# Fitting a minibinder to acyl-CoA thioesterase

An exposed strand edge offers a binder backbone hydrogen bonds, but water offers the same bonds, so the surrounding side chains must make the exchange worthwhile. On this acyl-CoA thioesterase, that means matching a surface where acidic, aromatic and aliphatic groups lie close together.

Target sequence: MAGPDEERTRRRVHVRWRDLDTLGHLNSSVYHEYLEEGRGALVAGLGDDPADPFPWVLAHIELDYRHEVRREHGYVEIVTGVERVGSKSVTTTQRVLLPDGTVAAEGRAIIVAWDGRARGSRPLGERERAVLGGLAAADG

Starting binder, 66 residues: MRRRRRIVIDVYRRPDGEFDIVVYLDGREIKPDHPLYRMAYRVARRIVRRNPFGDHVRIILNIYED

Here is the predicted structure of the unmutated complex.
Amino acid sequence: MAGPDEERTRRRVHVRWRDLDTLGHLNSSVYHEYLEEGRGALVAGLGDDPADPFPWVLAHIELDYRHEVRREHGYVEIVTGVERVGSKSVTTTQRVLLPDGTVAAEGRAIIVAWDGRARGSRPLGERERAVLGGLAAADG
Amino acid sequence: MRRRRRIVIDVYRRPDGEFDIVVYLDGREIKPDHPLYRMAYRVARRIVRRNPFGDHVRIILNIYED
């Protein structure tokens, strides 16, 4: 049974044939879609304005591609953690795991709290800071 | 010996809502006629379609081979 923190930090994604390139390997760009799902789960429901369509923006992502993903693997697990919480930004850590625990890809993404109405960065809200700060402390 | 290839893609938003990219392979800028440029553009496009960004985002891909 997954705990509350696991709903934000772990997501299983099934590999679909349309996600593969002609060699049967996960398309390198599709890894980023999986990672976005993980970041989305990390921050889901934390904003103060439910009408804001994009309360976060991506400023930076680095990914190490360490091992191919093939259809026979079936699924991957996306693990997303919090390395650092700043005043307006969050540095996340992410891993794409094969079913046997092998790290297929790993990296870091910086997301910036965004005010979609004002079209600019904003400070983290109290709930965002509390929840994400708690996750950072639990990792450390 | 493990070989690493490092691709850096800087994505800049244009006023018309499209974007421009600058691509570096192992520290050297590559141009649209380079084989890896089109792949870099596809990766950038997929990322920015699903991840909002302000005026600029940096994407770094580290590819390891045996």
């Amino acid at each position: 049974m997954a705990g509350p923190d696991e709903e934000r930090t772990r997501r299983r994604v099934h590999v679909r044939w349309r996600d593969l390139d002609t060699l049967g390997h996960l398309n390198s760009s599709v890894y980023h879609e999986y990672l976005e799902e993980g970041r989305g789960a990390l921050v889901a429901g934390l904003g103060d304005d439910p009408a804001d369509p994009f309360p976060w923006v991506l400023a930076h992502i680095e990914l190490d591609y360490r091992h191919e993903v093939r259809r026979e693997h079936g699924y991957v697990e996306i693990v997303t953690g919090v390395e650092r919480v700043g005043s307006k930004s969050v540095t996340t850590t992410q891993r794409v795991l094969l079913p046997d625990g092998t790290v297929a890809a790993e990296g870091r993404a910086i997301i910036v709290a965004w005010d979609g109405r004002a079209r600019g960065s904003r400070p983290l809200g109290e709930r965002e800071r509390a929840v994400l700060g708690g996750l950072a402390a639990a990792d450390g | 010996m493990r070989r690493r290839r490092r691709i850096v893609i800087d994505v800049y938003r244009r006023p018309d809502g499209e974007f421009d990219i600058v691509v570096y392979l192992d520290g050297r800028e590559i141009k649209p006629d380079h084989p890896l440029y089109r792949m870099a553009y596809r990766v950038a496009r997929r990322i920015v379609r699903r991840n909002p960004f302000g005026d600029h985002v940096r994407i770094i891909l580290n590819i390891y081979e045996d």

The binder's third strand pairs with the target strand from Ala59 to Tyr65. Its first helix lies against the target helix carrying Ser29, His32 and Glu33, and the loop that follows reaches target Phe54.

All structures and outcomes here are computed, not measured, with each effect judged by comparing predicted interfaces. Each trial changes the reference, meaning the best binder so far, which is initially the starting design.

## Trial 1: G54F and I60Q

Binder loop residue Gly54 grazes target Val57 and Trp114, while Ile60, in the third strand, rests on target His60 and Glu62. Is this variant a gain, a loss or neutral for binding?

It is predicted to be neutral, so the reference stands. Phe54 meets target Trp114, and Gln60 preserves the packing and backbone pairing. Losses elsewhere, including binder Arg6's salt bridge to target Glu62, may offset the added contact.

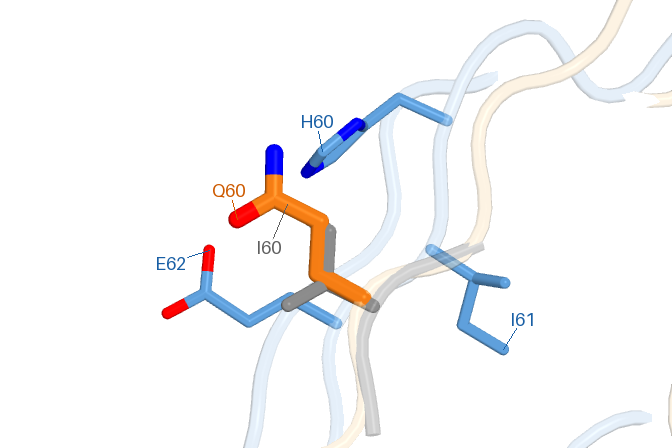
I60Q beside target His60, Ile61 and Glu62, with the old side chain gray, the new one orange and target residues blue. These views use one predicted model apiece and draw its polar contacts as dashes; a bond that most other predictions lack is treated as absent in the text.

## Trial 2: P52V

Binder loop residue Pro52 leans on target Phe54 and shares a backbone hydrogen bond with target Leu58. Does P52V weaken binding?

No, predicted binding looks unaffected, and the reference keeps proline. Valine still reaches Phe54, although the backbone bond disappears and binder Asn51 lets go of target Arg39 and Leu58. Those contacts appear dispensable here.

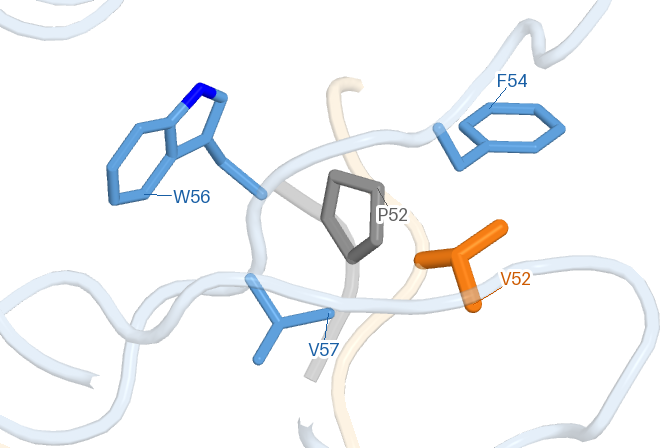
P52V beside target Phe54, Trp56 and Val57.

## Trial 3: N51H, F53L and H56M

Binder loop residue Asn51 touches target Glu36 and Leu58 and hydrogen-bonds to target Arg39. Binder Phe53, in the loop, and His56, in the third strand, only skim the target around Leu58. What happens to binding in this variant?

It is predicted to go down, and the changes are dropped. His51 hydrogen-bonds to Glu36, Leu53 remains marginal and Met56 finds no steady partner. Binder Pro52 and Val57 lose their hold on Leu58, suggesting a looser fit, though no single change can be blamed.

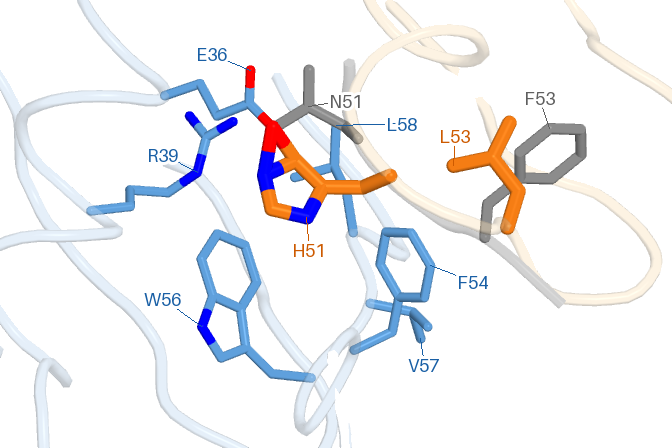
N51H and F53L near target Glu36, Arg39, Phe54 and Leu58.

## Trial 4: N51K and N62Q

The binder's Asn51 sits against target Glu36, Arg39 and Leu58, and its third-strand Asn62 hydrogen-bonds to target Glu62 and Asp64. Is binding diminished in this variant?

No, modelled binding is about the same, and the reference stands. Lys51 forms a salt bridge with Glu36, while Gln62 retains the backbone pairing and the Asp64 bond. The new bridge may merely balance losses such as the polar contacts with Glu62.

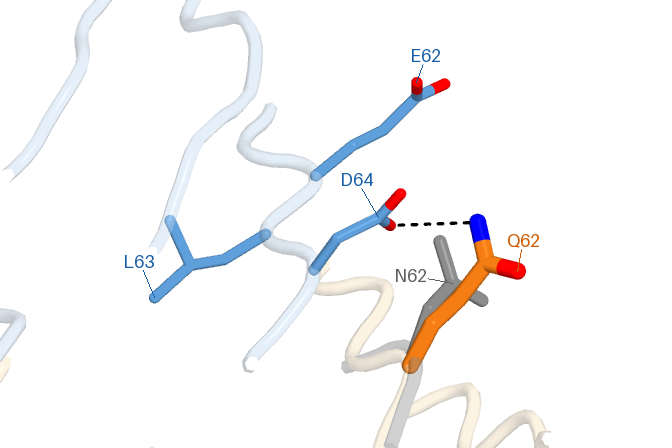
N62Q beside target Glu62, Leu63 and Asp64.

## Trial 5: R2E, I47R and R50K

Arg2, near the binder's amino terminus, hardly reaches target Arg66. In the binder helix, Ile47 rests on target His32 and Arg50 on target Glu33. Do these changes make a gain, a loss or no difference?

They make a large predicted loss and are discarded. The binder cannot be placed reliably, so contacts offer no explanation. Putting a long, charged arginine at a hydrophobic packing position is one plausible cause, but it is not tested alone.

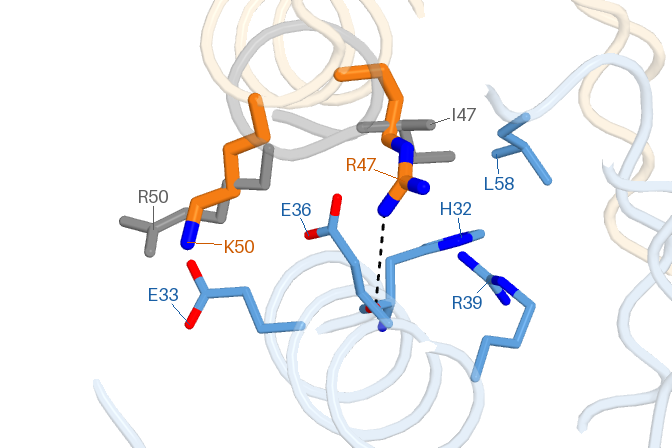
I47R and R50K near target His32, Glu33 and Glu36.

## Trial 6: R46S

Arg46, in the binder helix, hydrogen-bonds to target Ser29 and forms a salt bridge with target Glu33. Does R46S weaken binding?

No, computed binding looks unaffected, and the reference keeps arginine. Serine gives up the bridge but bonds to the backbone of Ser29. Surface salt bridges often contribute little because both charges are well solvated when apart, which may apply here.

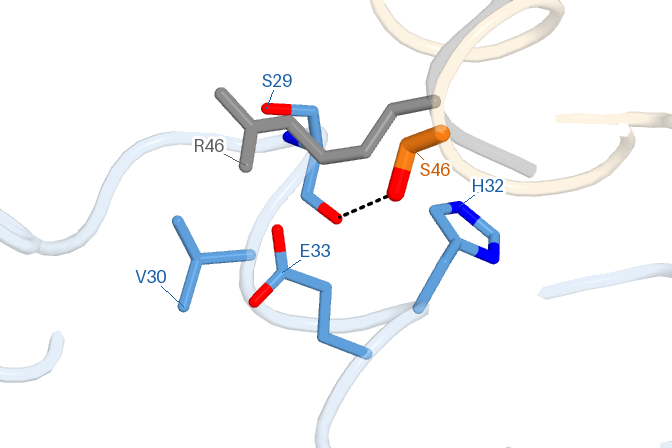
R46S beside target Ser29, His32 and Glu33.

## Trial 7: N51H and I59W

Binder Asn51 contacts target Glu36, Arg39 and Leu58, while Ile59, in the third strand, lies against target Ile61. What happens to binding when both change?

It is expected to fall sharply, and neither change is kept. His51 touches target Val57 and Trp59 still meets Ile61, but binder Arg46 loses target Ser29. The bulky indole may shift the helix, although the pair leaves this unproven.

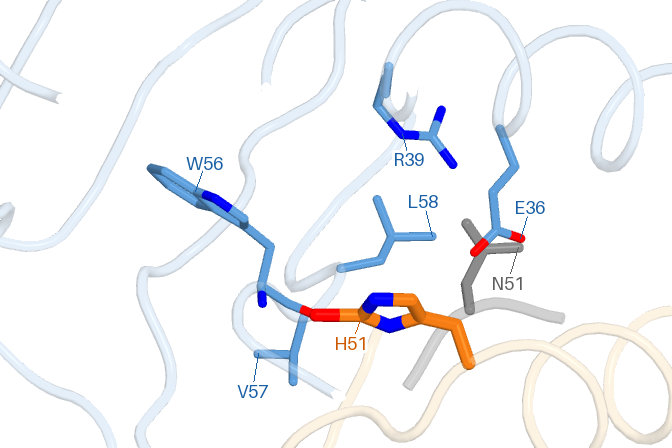
N51H near target Glu36, Arg39, Val57 and Leu58.

## Trial 8: I47W

Ile47 extends from the binder helix onto target His32. Is binding diminished with tryptophan here?

Yes, predicted binding is greatly diminished, so isoleucine stays. Trp47 contacts target Leu58 instead of His32. Binder Phe53 gains contact with target Trp114, but binder Arg46 and Asn51 lose some of theirs. Position 47 seems to need a compact side chain, which would also fit the arginine variant.

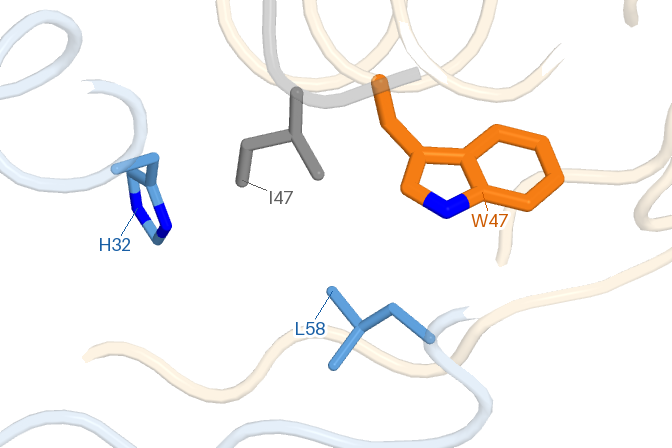
I47W with target His32 and Leu58.

## Trial 9: N51H and R58E

Binder Asn51 contacts target Glu36, Arg39 and Leu58. Arg58, in the third strand, lies on target His60 and pairs with the backbone of target Ala59 and Ile61. Is this variant a gain, a loss or neutral?

It is a predicted gain and becomes the reference. His51 rests on target Glu36 and Val57, while Glu58 keeps the pairing and hydrogen-bonds to His60. A carboxylate plausibly suits that histidine better than arginine does. Since N51H also appears in weaker variants, R58E is a tempting explanation, but neither change is isolated.

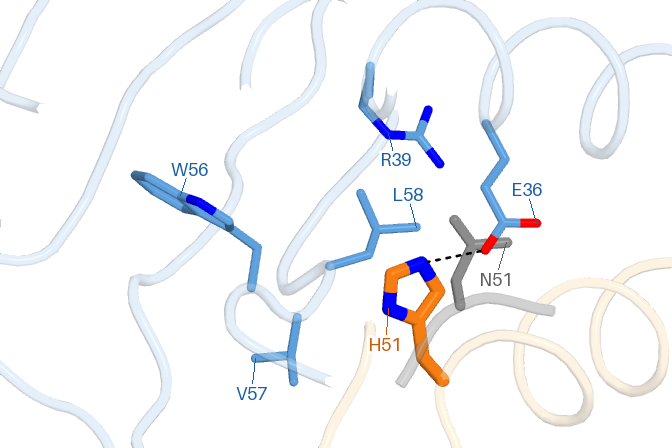
N51H among target Glu36, Arg39, Val57 and Leu58.

## Trial 10: L61E

Leu61, in the binder's third strand, sits against target Tyr65. Does L61E weaken binding?

No, it strengthens predicted binding and joins the reference. Glu61 still lies against Tyr65 and now hydrogen-bonds to both it and target His32. These rings carry polar groups that leucine cannot engage, so glutamate probably helps by adding bonds while preserving the packing.

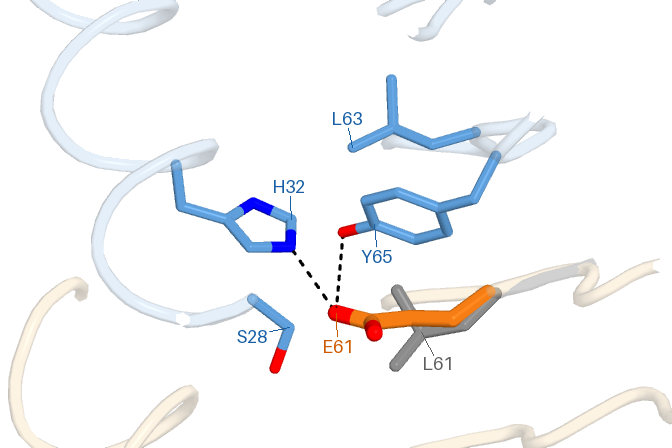
L61E with target Ser28, His32, Leu63 and Tyr65.

## Trial 11: R13I, F53Q and V57I

Arg13, in the binder's first strand, has no lasting target contact. Binder Phe53 brushes target Val57 and Leu58, and the binder's own Val57, in the third strand, touches target Leu58 and Ala59. What happens to binding?

It is predicted to go up, and all three changes are carried forward. Gln53 nestles among target Phe54, Trp114, Gly116 and Arg119, hydrogen-bonding to Trp114 and the Gly116 backbone. Ile57 touches Leu58, while Ile13 stays uninvolved. Binder Pro15 and Arg50 also gain polar contacts with target Arg119 and Glu33, respectively. Better anchoring of the loop is a likely reason, though the credit belongs to the set.

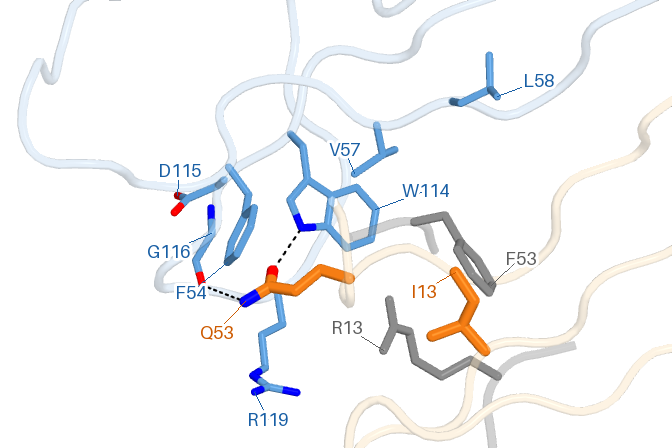
F53Q and R13I, with target Phe54, Trp114, Gly116 and Arg119.

## Trial 12: I57F

The binder's newly installed Ile57 rests on target Leu58. Is binding diminished in the I57F variant?

Yes, modelled binding is diminished, and Ile57 stays. Phenylalanine reaches target Leu58 and Ala59, but binder Gln53 loses target Phe54 and binder Pro15 loses target Arg119. The ring may displace the binder in a way that the smaller valine and isoleucine do not.

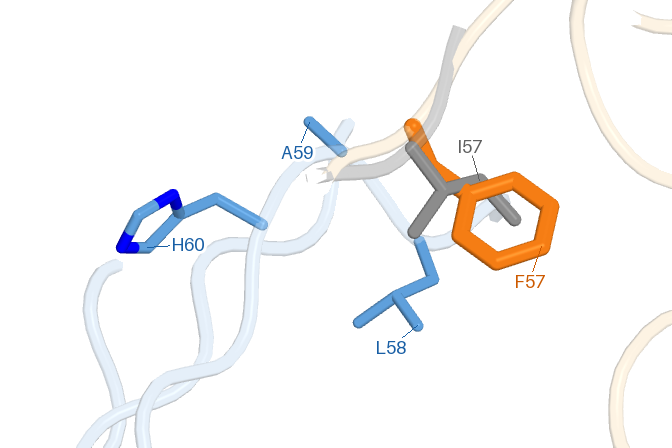
I57F beside target Leu58, Ala59 and His60.

## Trial 13: H51K, G54K and I60N

In the binder loop, His51 now hydrogen-bonds to target Glu36, and Gly54 skims target Val57 and Trp114. Binder Ile60 pairs with the target strand and touches its Glu62. Is this variant a gain, a loss or neutral?

It is a large predicted loss, so the reference stands. No dependable bound arrangement emerges to explain it. Lysine might crowd position 54, and asparagine favors strands less than isoleucine does, but neither idea is tested separately.

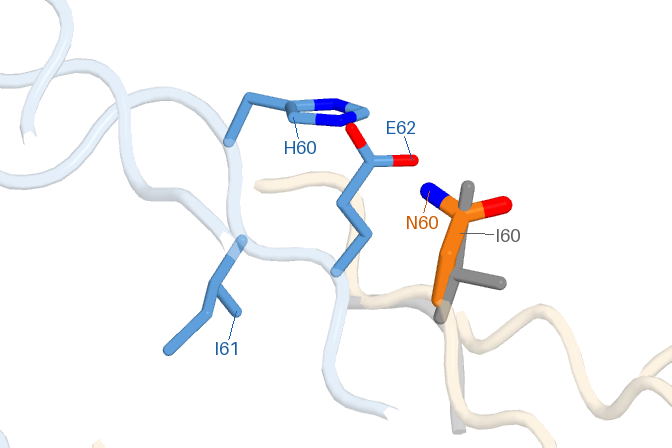
I60N beside target His60, Ile61 and Glu62.

## Trial 14: P15N, V43E and I60Y

The backbone of binder loop residue Pro15 bonds to target Arg119. Val43, in the binder helix, touches target Ser29 and His32, and binder Ile60 touches target Glu62. Do these changes weaken binding?

Yes, they weaken it severely in the prediction, and none is kept. The binder's placement is too uncertain to read contacts from. One possibility is that Glu43 brings an unwelcome charge to a packed spot near the acidic target helix.

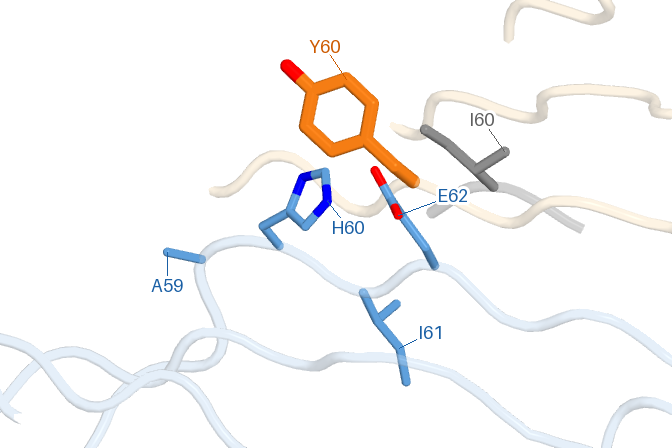
I60Y beside target Ala59, His60, Ile61 and Glu62.

## Trial 15: I60V

Binder Ile60 makes backbone hydrogen bonds with target Ile61 and Leu63 and leans on target Glu62. What happens to binding with valine?

It is expected to stay put, and the reference is unchanged. Valine reproduces these contacts and also favors strands, so isoleucine's extra carbon apparently adds little.

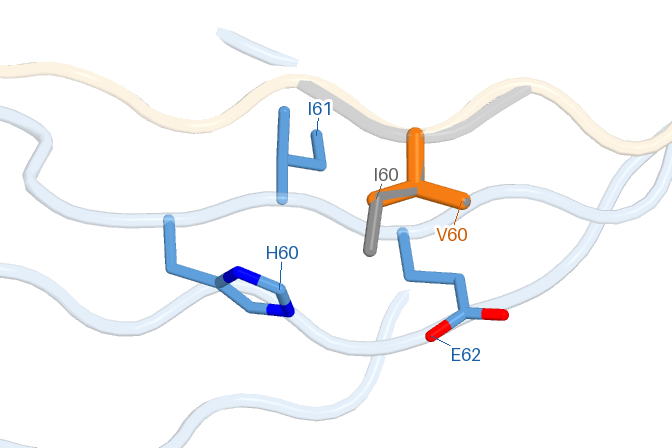
I60V beside target His60, Ile61 and Glu62.

## Trial 16: V43I and G54A

Val43, in the binder helix, rests on target Ser29 and His32, while loop residue Gly54 only grazes target Val57 and Trp114. Is binding diminished in this variant?

No, predicted binding is enhanced, and both changes enter the reference. Ile43 extends its reach to target Ser28, and Ala54 settles on Val57. Binder His51 also gains packing on target Val57 and Leu58, plus a bond to the Leu58 backbone. Together, the small additions probably fill gaps without crowding.

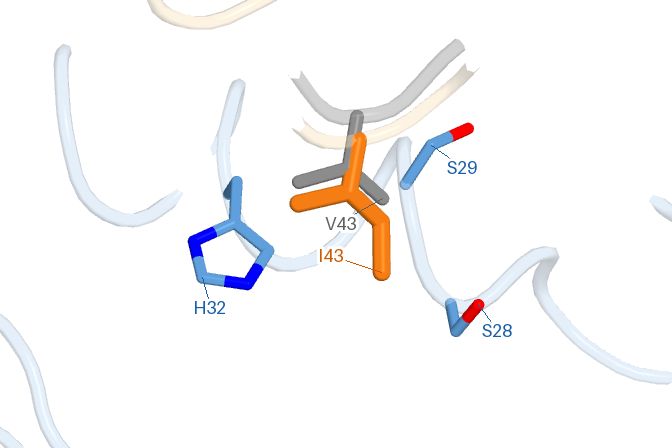
V43I beside target Ser28, Ser29 and His32.

## Trial 17: Q53W

Binder loop residue Gln53 lies against target Phe54, Trp114 and Arg119 and hydrogen-bonds to Trp114 and the backbone of target Gly116. Is Q53W a gain, a loss or neutral?

It is a computed loss, so glutamine stays. Tryptophan keeps the packing partners but forfeits the hydrogen bonds. With phenylalanine and leucine hardly engaging here earlier, this suggests that the site rewards glutamine's amide more than hydrophobic bulk.

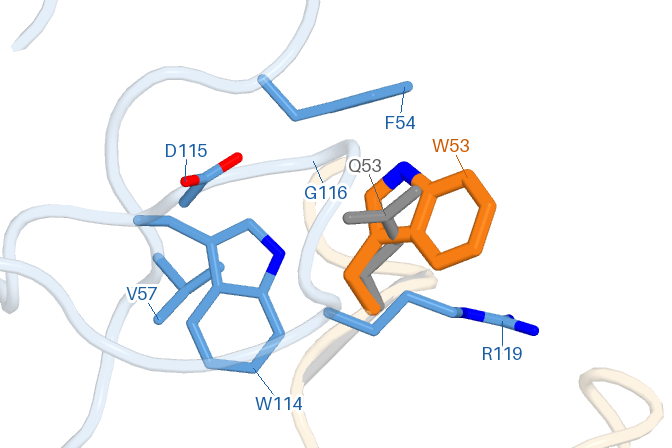
Q53W among target Phe54, Trp114, Gly116 and Arg119.

## Trial 18: R42Y, E58I and I60K

Arg42, in the binder helix, scarcely meets target Ser29. In the third strand, Glu58 hydrogen-bonds to target His60, and Ile60 rests on target His60 and Glu62. Do these changes weaken binding?

Yes, they are predicted to, and they are dropped. Tyr42 has no steady partner, Ile58 merely touches His60, and Lys60 now hydrogen-bonds to it. Backbone pairing survives, but binder Gln53 loses its bond to target Gly116. That loss and the missing carboxylate may both contribute.

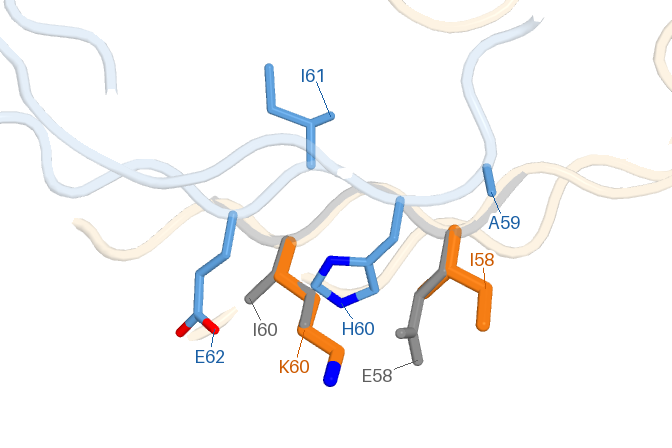
I60K and E58I beside target Ala59, His60, Ile61 and Glu62.

## What this target wants from a binder

The best design comes from trial 16 and carries R13I, V43I, N51H, F53Q, G54A, V57I, R58E and L61E. Its interface is confidently modelled, and its predicted binding is far better than that of the starting design.

Final sequence: MRRRRRIVIDVYIRPDGEFDIVVYLDGREIKPDHPLYRMAYRIARRIVRRHPQADHIEIIENIYED

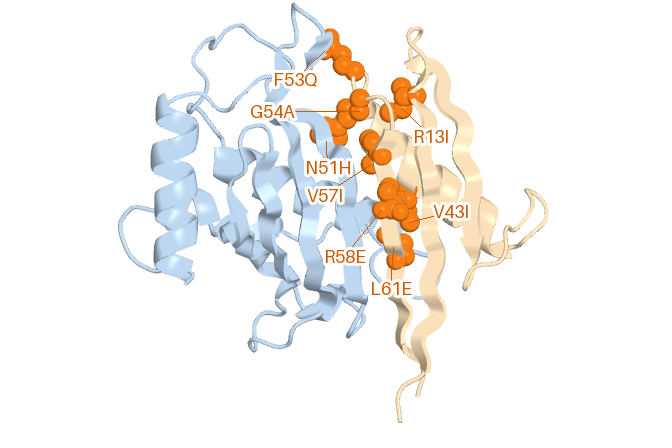
The final complex, with the target pale blue, the binder pale orange and side chains that differ from the start as orange spheres.

The predictions favor a binder strand whose positions 58, 60 and 62 pair with the target backbone from Ala59 to Tyr65, with isoleucine or valine serving about equally at 60. Around this, they favor well-placed hydrogen-bonding groups. Single changes support glutamate at 61, facing target His32 and Tyr65, and glutamine at 53, facing target Trp114 and Gly116. Glutamate at 58, toward target His60, and histidine at 51, toward target Glu36, are supported only as a pair.

For packing, the predictions favor compact hydrophobic residues: isoleucine at binder positions 43, 47, 57 and 59, and alanine at 54, although the evidence at 43, 54 and 59 comes from combined changes. They disfavor tryptophan at 47 or 53 and phenylalanine at 57. Less certainly, they also argue against tryptophan at 59 and against charged side chains at 43 and 47, where the binder helix meets the target's.